Student: The target is the Mur ligase C-terminal domain-containing protein from Acidobacteriota.

Target sequence: MFRLAHPPGMHNVCNAAAAAAVALYLNVPADLIREGLAKFAGVGRRFDIKGVVNDITVVDDYGHHPAEIRATLEAARGCKFNRLLVLFQPHRYTRTQHLWDEFCRAFNQADILVLLDIYAASEAPIPGVTSEALARAIRDAGHKNVHYFRSMQEGIEFLLKQARPGDAILTIGAGNISRASNEFMVLLGTEHPTPHAHS

Starting nanobody, numbered sequentially: EVQLLESGGGLVQPGGSLRLSCAASGRTSAIRISAWFRQAPGKERELVSEIDIYGRTDYADSVKGRFTISRDNSKNTLYLQMNSLKPEDTAVYYCNAEVNINGYATHYWGQGTLVTVSS

Predicted complex (target, then binder):
Amino acid sequence: MFRLAHPPGMHNVCNAAAAAAVALYLNVPADLIREGLAKFAGVGRRFDIKGVVNDITVVDDYGHHPAEIRATLEAARGCKFNRLLVLFQPHRYTRTQHLWDEFCRAFNQADILVLLDIYAASEAPIPGVTSEALARAIRDAGHKNVHYFRSMQEGIEFLLKQARPGDAILTIGAGNISRASNEFMVLLGTEHPTPHAHS
Amino acid sequence: EVQLLESGGGLVQPGGSLRLSCAASGRTSAIRISAWFRQAPGKERELVSEIDIYGRTDYADSVKGRFTISRDNSKNTLYLQMNSLKPEDTAVYYCNAEVNINGYATHYWGQGTLVTVSS
Repeated sequence: MFRLAHPPGMHNVCNAAAAAAVALYLNVPADLIREGLAKFAGVGRRFDIKGVVNDITVVDDYGHHPAEIRATLEAARGCKFNRLLVLFQPHRYTRTQHLWDEFCRAFNQADILVLLDIYAASEAPIPGVTSEALARAIRDAGHKNVHYFRSMQEGIEFLLKQARPGDAILTIGAGNISRASNEFMVLLGTEHPTPHAHS
Repeated sequence: EVQLLESGGGLVQPGGSLRLSCAASGRTSAIRISAWFRQAPGKERELVSEIDIYGRTDYADSVKGRFTISRDNSKNTLYLQMNSLKPEDTAVYYCNAEVNINGYATHYWGQGTLVTVSS
């Protein structure tokens, strides 16, 4: 069992700074931000650091609009992770369609991007509006490390193989994507033995 | 569990206005996204508008500029203000709540309220 239980102080400082950056990006008044960081932490999955396993940090985020995604990735970049590995589930076919061009530009700060199928949220599918098509569009826009998988498990397995110490894995979306963050916390311990296991 | 109850539907002439309400009860603090859907006879149910816990709103193109979604968290009530109504807005309107607990997403629906736009 890997025994690095809690990153000392890094979680709290990075978590608070990220939440403040997201709140300011969303035009929340500064007084409410100062007062409400701890008070409102439970209402949103906003830059929710699930933990650190073998020096890989897992972050879960509710972001489902391009502006929210950009804010989350800016906050993550400010935490000085080596790379940002993103697992993204779009939420609603109509949102994906309406904001297509903005989604194509939302992941510029992701070093690896994996897209999963759109979470329908009770909508009918829209022809031509798929995560596979979106992944191609992002790649055609110049992002060289964009992938699509139909199953969440395949996306998880791919990112597990890519992750290295110092990386952050970010699960992003409003649907059922947050389950993947829990699986990363379990699976990273079995696939990435730490060089510091003898401490 | 979340229970949703719509009200405010009715018959209105083209160009008129209606305000729909949706009262939520039960585990309302677990709601992440609230939405209005509508279903006209013989058609698929479609999203009309949504509002998330941060107050971000989206609208279908067919209603943008005419409809306004809002909520009153103190009353656990979702609203849809519908202005400049057209015959093609005739449908049953449904309130929807998306709850997400531990990565398990569940949708709750009201029974619907009928809106008829006709002279």

Tutor: Every structure and binding outcome here comes from prediction, not measurement.

Student: The first step swaps the binder's Ile53Trp, Glu98Thr and Asn100Leu. On the target, Ile53 grazes Val43 and Gly44, Glu98 hydrogen-bonds to His91, and Asn100 to the backbone of Ala174 and Gly175. What happens?

Tutor: Predicted affinity is far lower, and no reliable pose emerges. Lost hydrogen bonds or added bulk could be responsible. The start remains the current lead.

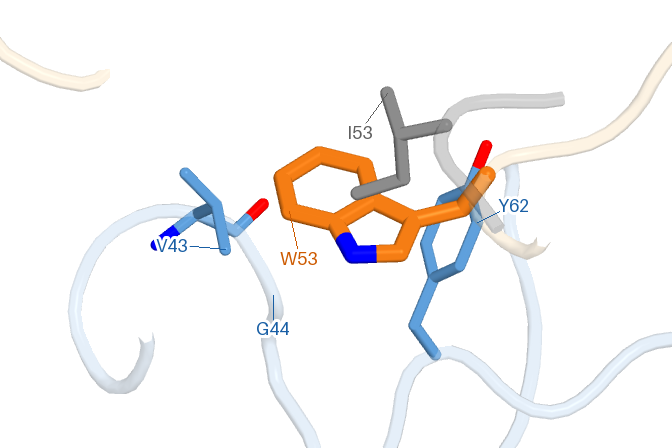
Ile53Trp overlaid on the earlier pose near target Val43, Gly44 and Tyr62, with the old side chain gray, the new orange and target residues blue. These views use one predicted model apiece and draw its polar contacts as dashes; the description keeps to bonds found in a majority of the models.

Student: What about Ile33Leu? This CDR1 residue brushes target Tyr62, His91, Arg92 and Ala174.

Tutor: Computed binding goes down. Leucine's contacts stay faint, and binder Asp58 loses its salt bridge to target Arg95. Different branching may nudge the neighbors.

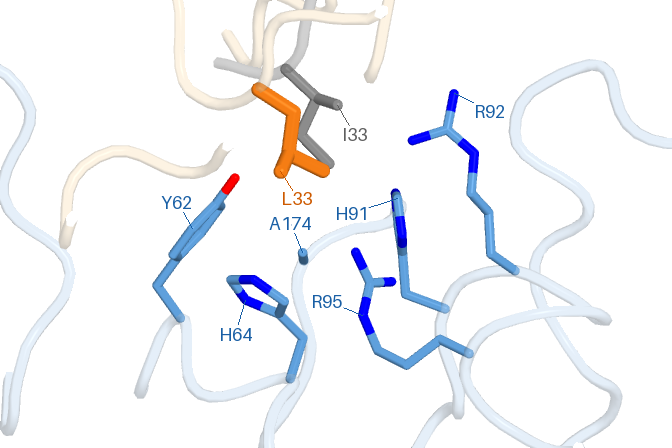
Ile33Leu near target Tyr62, His91, Arg92 and Arg95.

Student: And Ile33Met, Asn100Thr and Ala105Met? Besides the Ile33 and Asn100 contacts, this involves CDR3's Ala105, which rests against target Tyr119.

Tutor: Computed binding goes down sharply, with no trustworthy pose. Longer side chains may crowd the interface, but no single swap can be blamed.

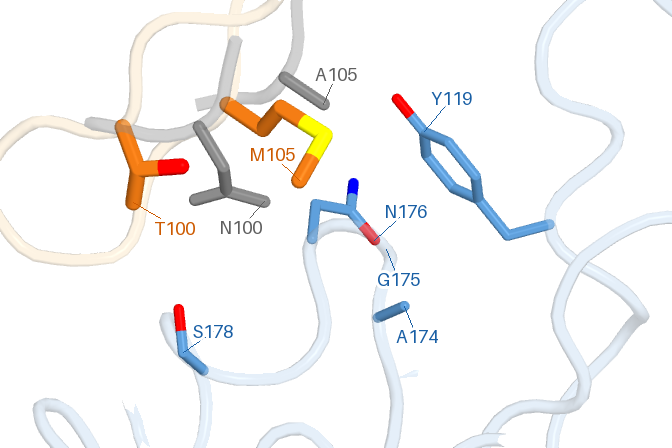
Ala105Met and Asn100Thr near target Tyr119, Ala174 and Gly175.

Student: Next come Tyr54Trp, Arg56Gly and Gly103Ala. In CDR2, Tyr54 lies against target Gly44, Arg46 and Tyr62, while Arg56 contacts His65 and salt-bridges Glu68. Gly103 skims target Asn176, Ser178 and Arg179.

Tutor: Predicted affinity is much lower. Trp54 meets target Arg46 and Glu68, and Ala103 meets Arg179, but Gly56 holds nothing. The binder shifts, and its Glu98 leaves target His91, perhaps because CDR2 has lost an anchor.

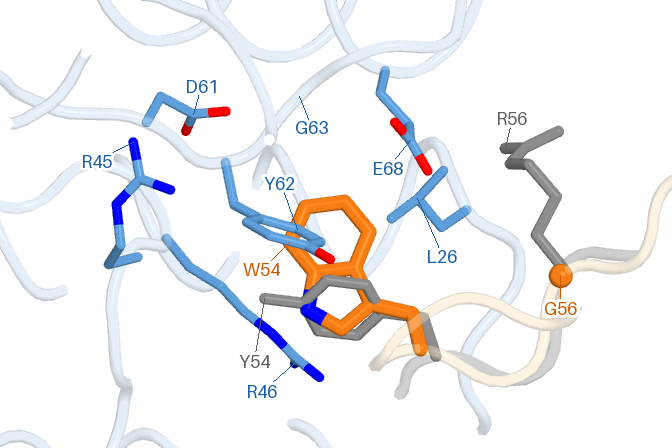
Tyr54Trp and Arg56Gly near target Arg46, Tyr62 and Glu68.

Student: What of Arg56Gln, Asn102Asp and Gly103Asp? Arg56 pairs with target Glu68, and the other two lightly touch Arg179.

Tutor: Computed binding goes down. Asp103 hydrogen-bonds to target Ser178 and Asn182, but Asp102 finds no steady partner. Gln56 keeps target His65 without the salt bridge, and binder Asn100 loses its bond to target Gly175. The losses apparently outweigh the gains.

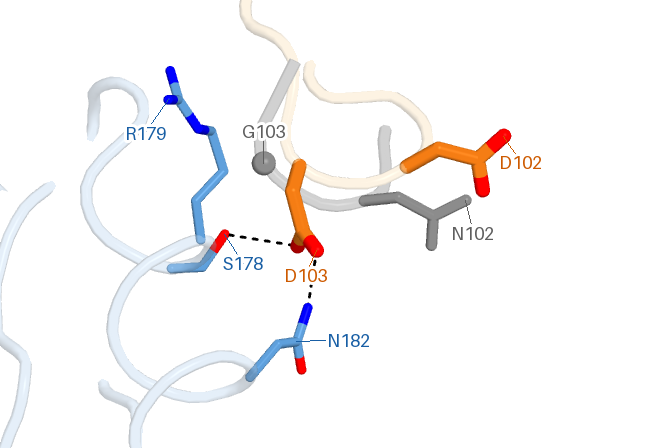
Gly103Asp and Asn102Asp near target Ser178, Arg179 and Asn182.

Student: Now Ile33Trp, Arg56His and Gly103Ser, changing the light contacts with target His91 and Ser178 and the bridge to Glu68?

Tutor: Predicted affinity is far lower. Trp33 presses on target His91, His56 hydrogen-bonds to Glu68, and Ser103 to Ser178 and Asn182. However, binder Asp58 loses target Arg95, and binder Arg32 nears target Arg45, a like charge. The new contacts may distort the wider fit.

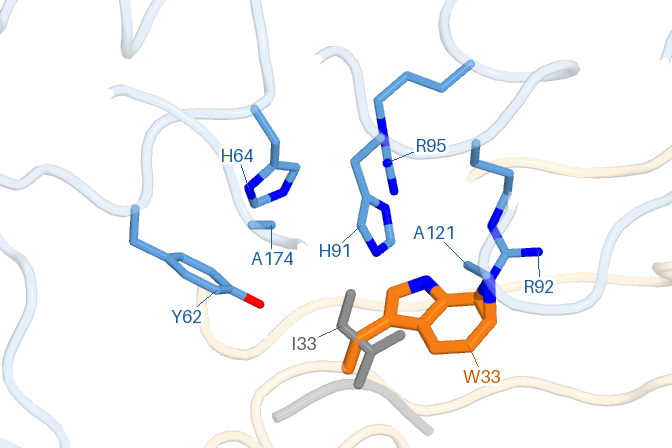
Ile33Trp near target Tyr62, His91 and Arg92.

Student: How does Arg56Pro fare alone, replacing the contacts with target His65 and Glu68?

Tutor: Computed binding goes down steeply. Proline only grazes target Leu26 and Glu68, and binder Asp52 loses its hydrogen bond to target His64. Proline probably lacks the reach and may bend the loop.

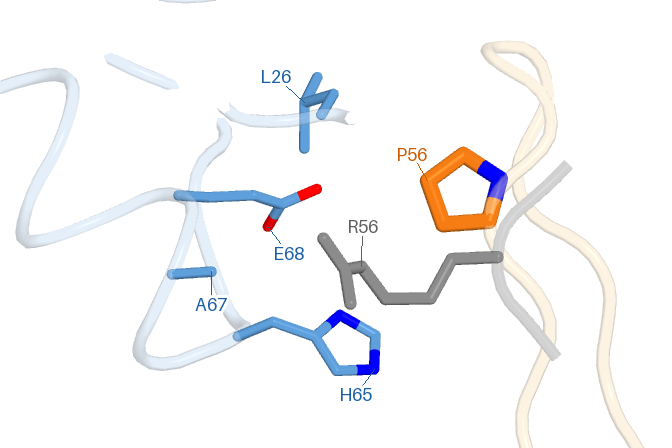
Arg56Pro near target Leu26, His65 and Glu68.

Student: And Asp52Ser? This CDR2 aspartate hydrogen-bonds to target His64 but sits near the likewise negative Glu68.

Tutor: Predicted affinity is lower. Serine scarcely reaches target His64, and binder Arg32 approaches target Arg45. The hydrogen bond seems worth more than relief from repulsion.

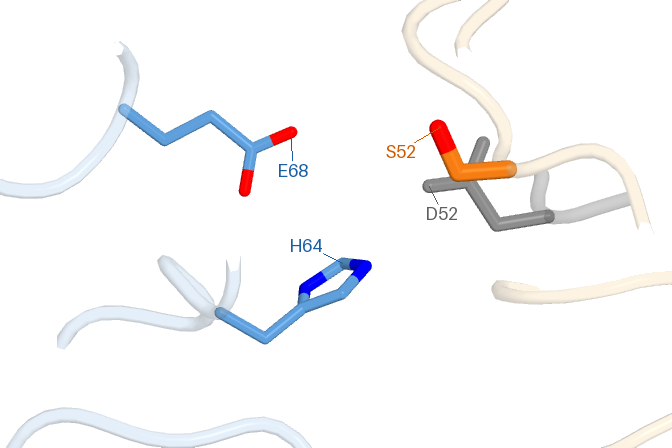
Asp52Ser near target His64 and Glu68.

Student: What about Arg32Lys, Ala35Thr and Tyr104Asp? Arg32 leans on target Tyr62, Ala35 brushes Arg92, and Tyr104 brushes Arg179.

Tutor: Computed binding goes down. Lys32 keeps target Tyr62, Thr35 hydrogen-bonds to Arg92, and Asp104 salt-bridges Arg179. Binder Phe37 does leave target Ser122, but the contacts offer no clear explanation.

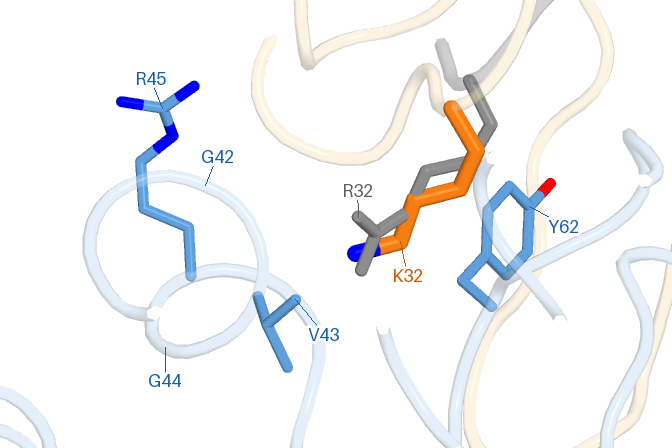
Arg32Lys near target Val43, Arg45 and Tyr62.

Student: Then Ile53Phe, Tyr54Phe and Asn96Ile? Ile53 skims target Val43 and Gly44, Tyr54 contacts Gly44, Arg46 and Tyr62, and CDR3's Asn96 has no steady partner.

Tutor: Predicted affinity is much lower, and the pose is uncertain. Bulk at 53 or lost polar groups could matter. The start is still the current lead.

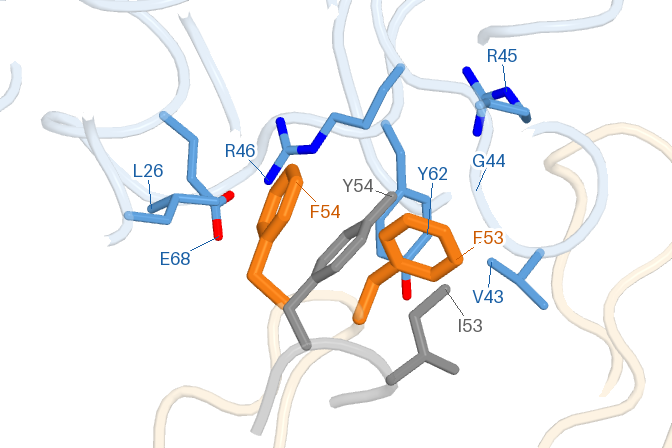
Tyr54Phe and Ile53Phe overlaid on the earlier pose near target Gly44, Arg46 and Tyr62.

Student: What about Glu50Asp, Asn100Tyr and Tyr104Glu? CDR2's Glu50 salt-bridges target Arg92 and Arg95, Asn100 bonds to the Ala174 and Gly175 backbone, and Tyr104 grazes Arg179.

Tutor: Predicted affinity is higher, and this becomes the current lead. Asp50 keeps both bridges, Tyr100 lies against target Arg45 and hydrogen-bonds to Ser178, and Glu104 salt-bridges Arg179. Acids and an aromatic ring plausibly suit this arginine-rich surface, though the credit cannot be divided.

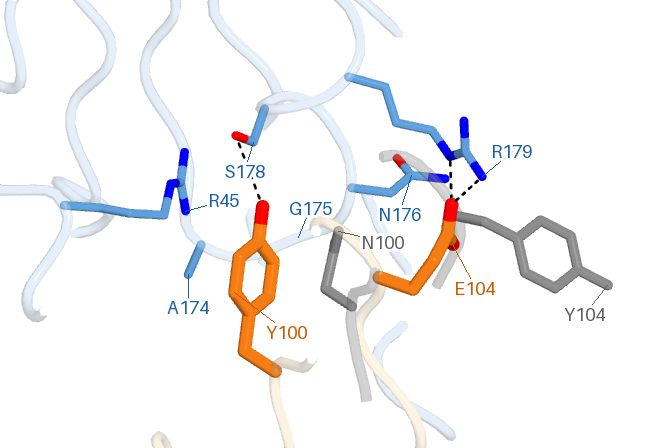
Asn100Tyr and Tyr104Glu near target Arg45, Ser178 and Arg179.

Student: From there, Asn96Thr? The asparagine just brushes target Ser122.

Tutor: Computed binding goes down sharply, leaving no dependable pose. So faint a contact cannot explain that; Asn96 may support the shape of CDR3.

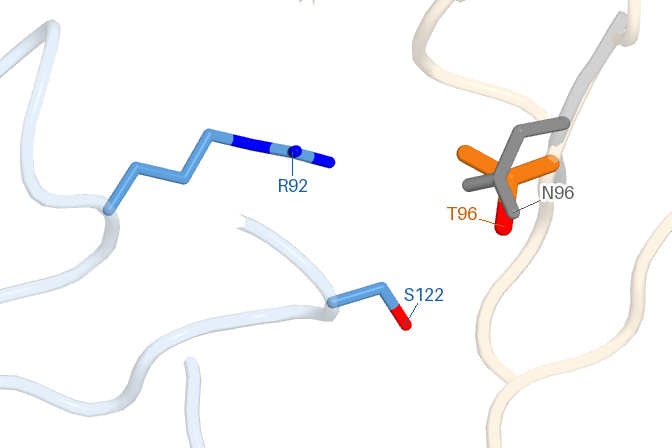
Asn96Thr near target Arg92 and Ser122.

Student: And Ile53Tyr, Asn96Ala and Glu98Asn? Ile53 now has no steady contact, Asn96 skims target Ser122, and Glu98 hydrogen-bonds to His91.

Tutor: Predicted affinity is far lower, again without a credible pose. Losing Asn96 might suffice, so the other swaps are hard to judge.

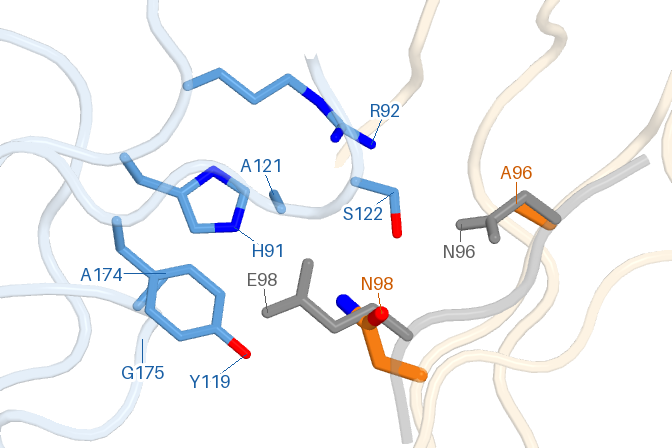
Glu98Asn and Asn96Ala overlaid on the earlier pose near target His91, Arg92 and Ser122.

Student: What does Arg56Tyr do? The arginine lies against target His65 and salt-bridges Glu68.

Tutor: Computed binding goes up, making this the current lead. Tyrosine spreads across target Leu26, His65, Ala67 and Glu68, and binder Ile33 settles against target His64. Broad packing seems to repay the lost bridge, and also binder Asp58's lost bridge to target Arg95. The smaller replacements tried here covered less.

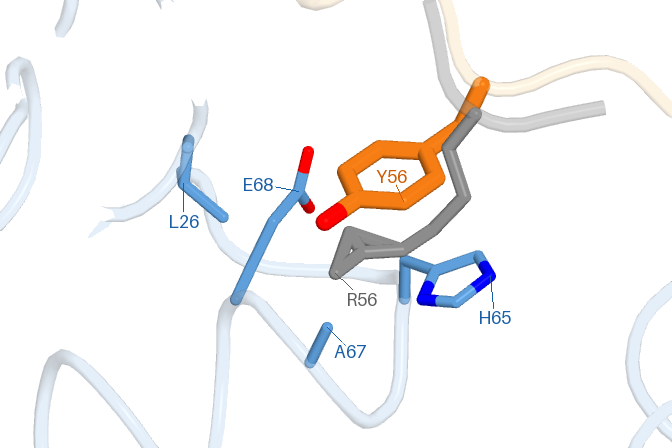
Arg56Tyr near target Leu26, His65, Ala67 and Glu68.

Student: And Asn96Gly, where the asparagine now grazes target Arg92?

Tutor: Predicted affinity is much lower, with no reliable pose. That again suggests a structural role for asparagine.

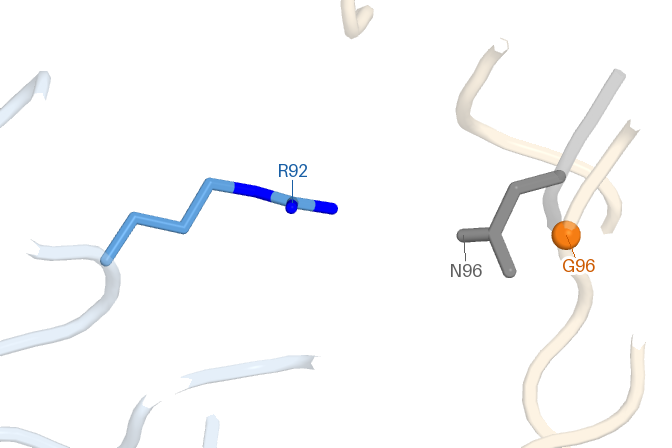
Asn96Gly near target Arg92.

Student: What about Asp52Thr? Asp52 still hydrogen-bonds to target His64, near Glu68.

Tutor: Computed binding goes down a long way. Threonine touches target His64 and hydrogen-bonds to Glu68 instead. The pose shifts, and binder Ile33 loses target Tyr62, His64 and His91. As with serine, losing the His64 bond probably loosens the fit.

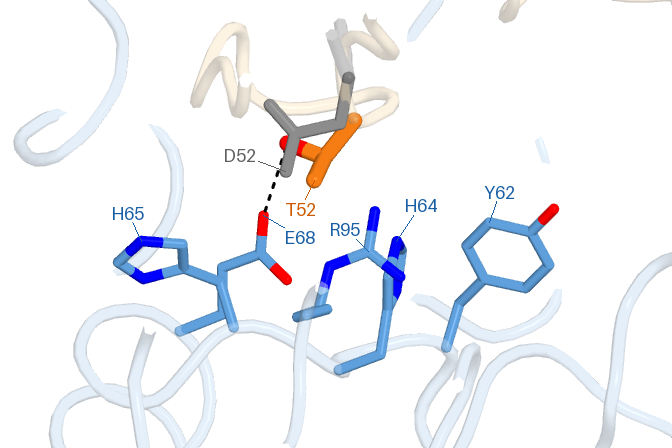
Asp52Thr near target His64 and Glu68.

Student: Next are Arg32Met, Ile53Glu and Tyr56Arg. Arg32 contacts target Val43 and Tyr62, hydrogen-bonding to the Val43 backbone. Ile53 brushes target Pro29 and Phe40, and Tyr56 covers Leu26, His65, Ala67 and Glu68.

Tutor: Predicted affinity is higher, giving a new current lead. Met32 and Glu53 both lie against target Lys39 and Tyr62, although Glu53 is also near the like-charged Glu68. Arg56 regains its bridge, and binder Arg71 pairs with target Glu35. Removing a positive charge and adding an acid may suit target Lys39, but no swap is isolated.

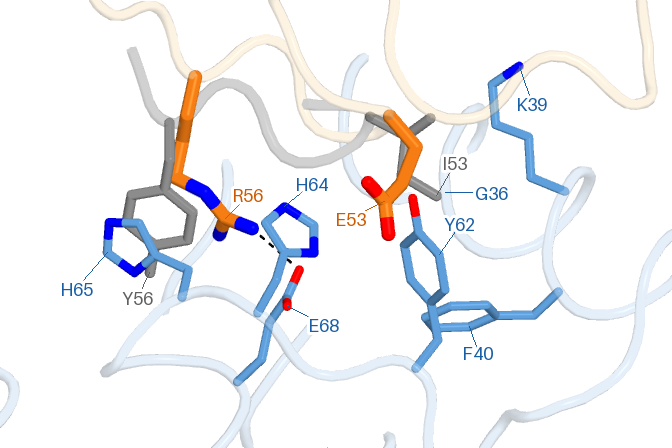
Tyr56Arg and Ile53Glu near target Lys39, Tyr62, His65 and Glu68.

Student: Which design is best overall?

Tutor: That one, carrying Arg32Met, Glu50Asp, Ile53Glu, Asn100Tyr and Tyr104Glu. Its predicted affinity is far higher than the start's, and its modelled interface is confident.

Final sequence: EVQLLESGGGLVQPGGSLRLSCAASGRTSAIMISAWFRQAPGKERELVSDIDEYGRTDYADSVKGRFTISRDNSKNTLYLQMNSLKPEDTAVYYCNAEVYINGEATHYWGQGTLVTVSS

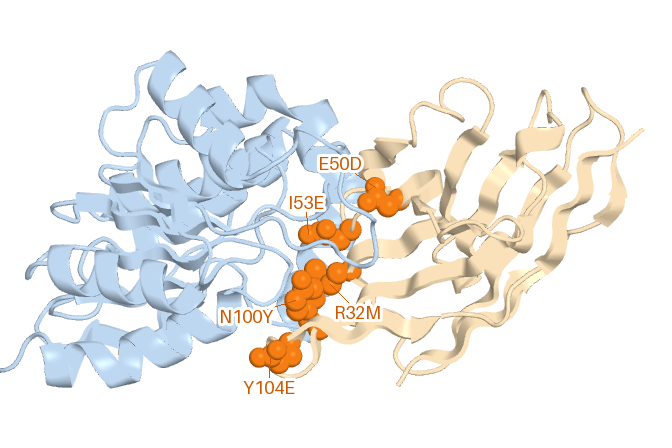
The final complex, with the target pale blue, the binder pale orange and side chains differing from the start as orange spheres.

Student: So what does this target want from a binder?

Tutor: The predictions favor acids facing its basic residues and histidines: binder Asp50 at target Arg92 and Arg95, Asp52 at His64, Glu98 at His91, and Glu104 at Arg179. Binder position 56 suits a large side chain, arginine or tyrosine, reaching target His65 and Glu68. Binder Met32, Glu53 and Tyr100 gather around target Tyr62, though each arrived alongside other swaps. Framework Phe37, Leu47 and Trp109 add packing around target Arg92 and Ser122.

The predictions also favor keeping binder Ile33 and Asn96, despite their modest contacts. They disfavor serine or threonine at 52 and proline at 56. Aromatics at 53 and other smaller residues at 56 look unpromising too, but appeared only in combinations.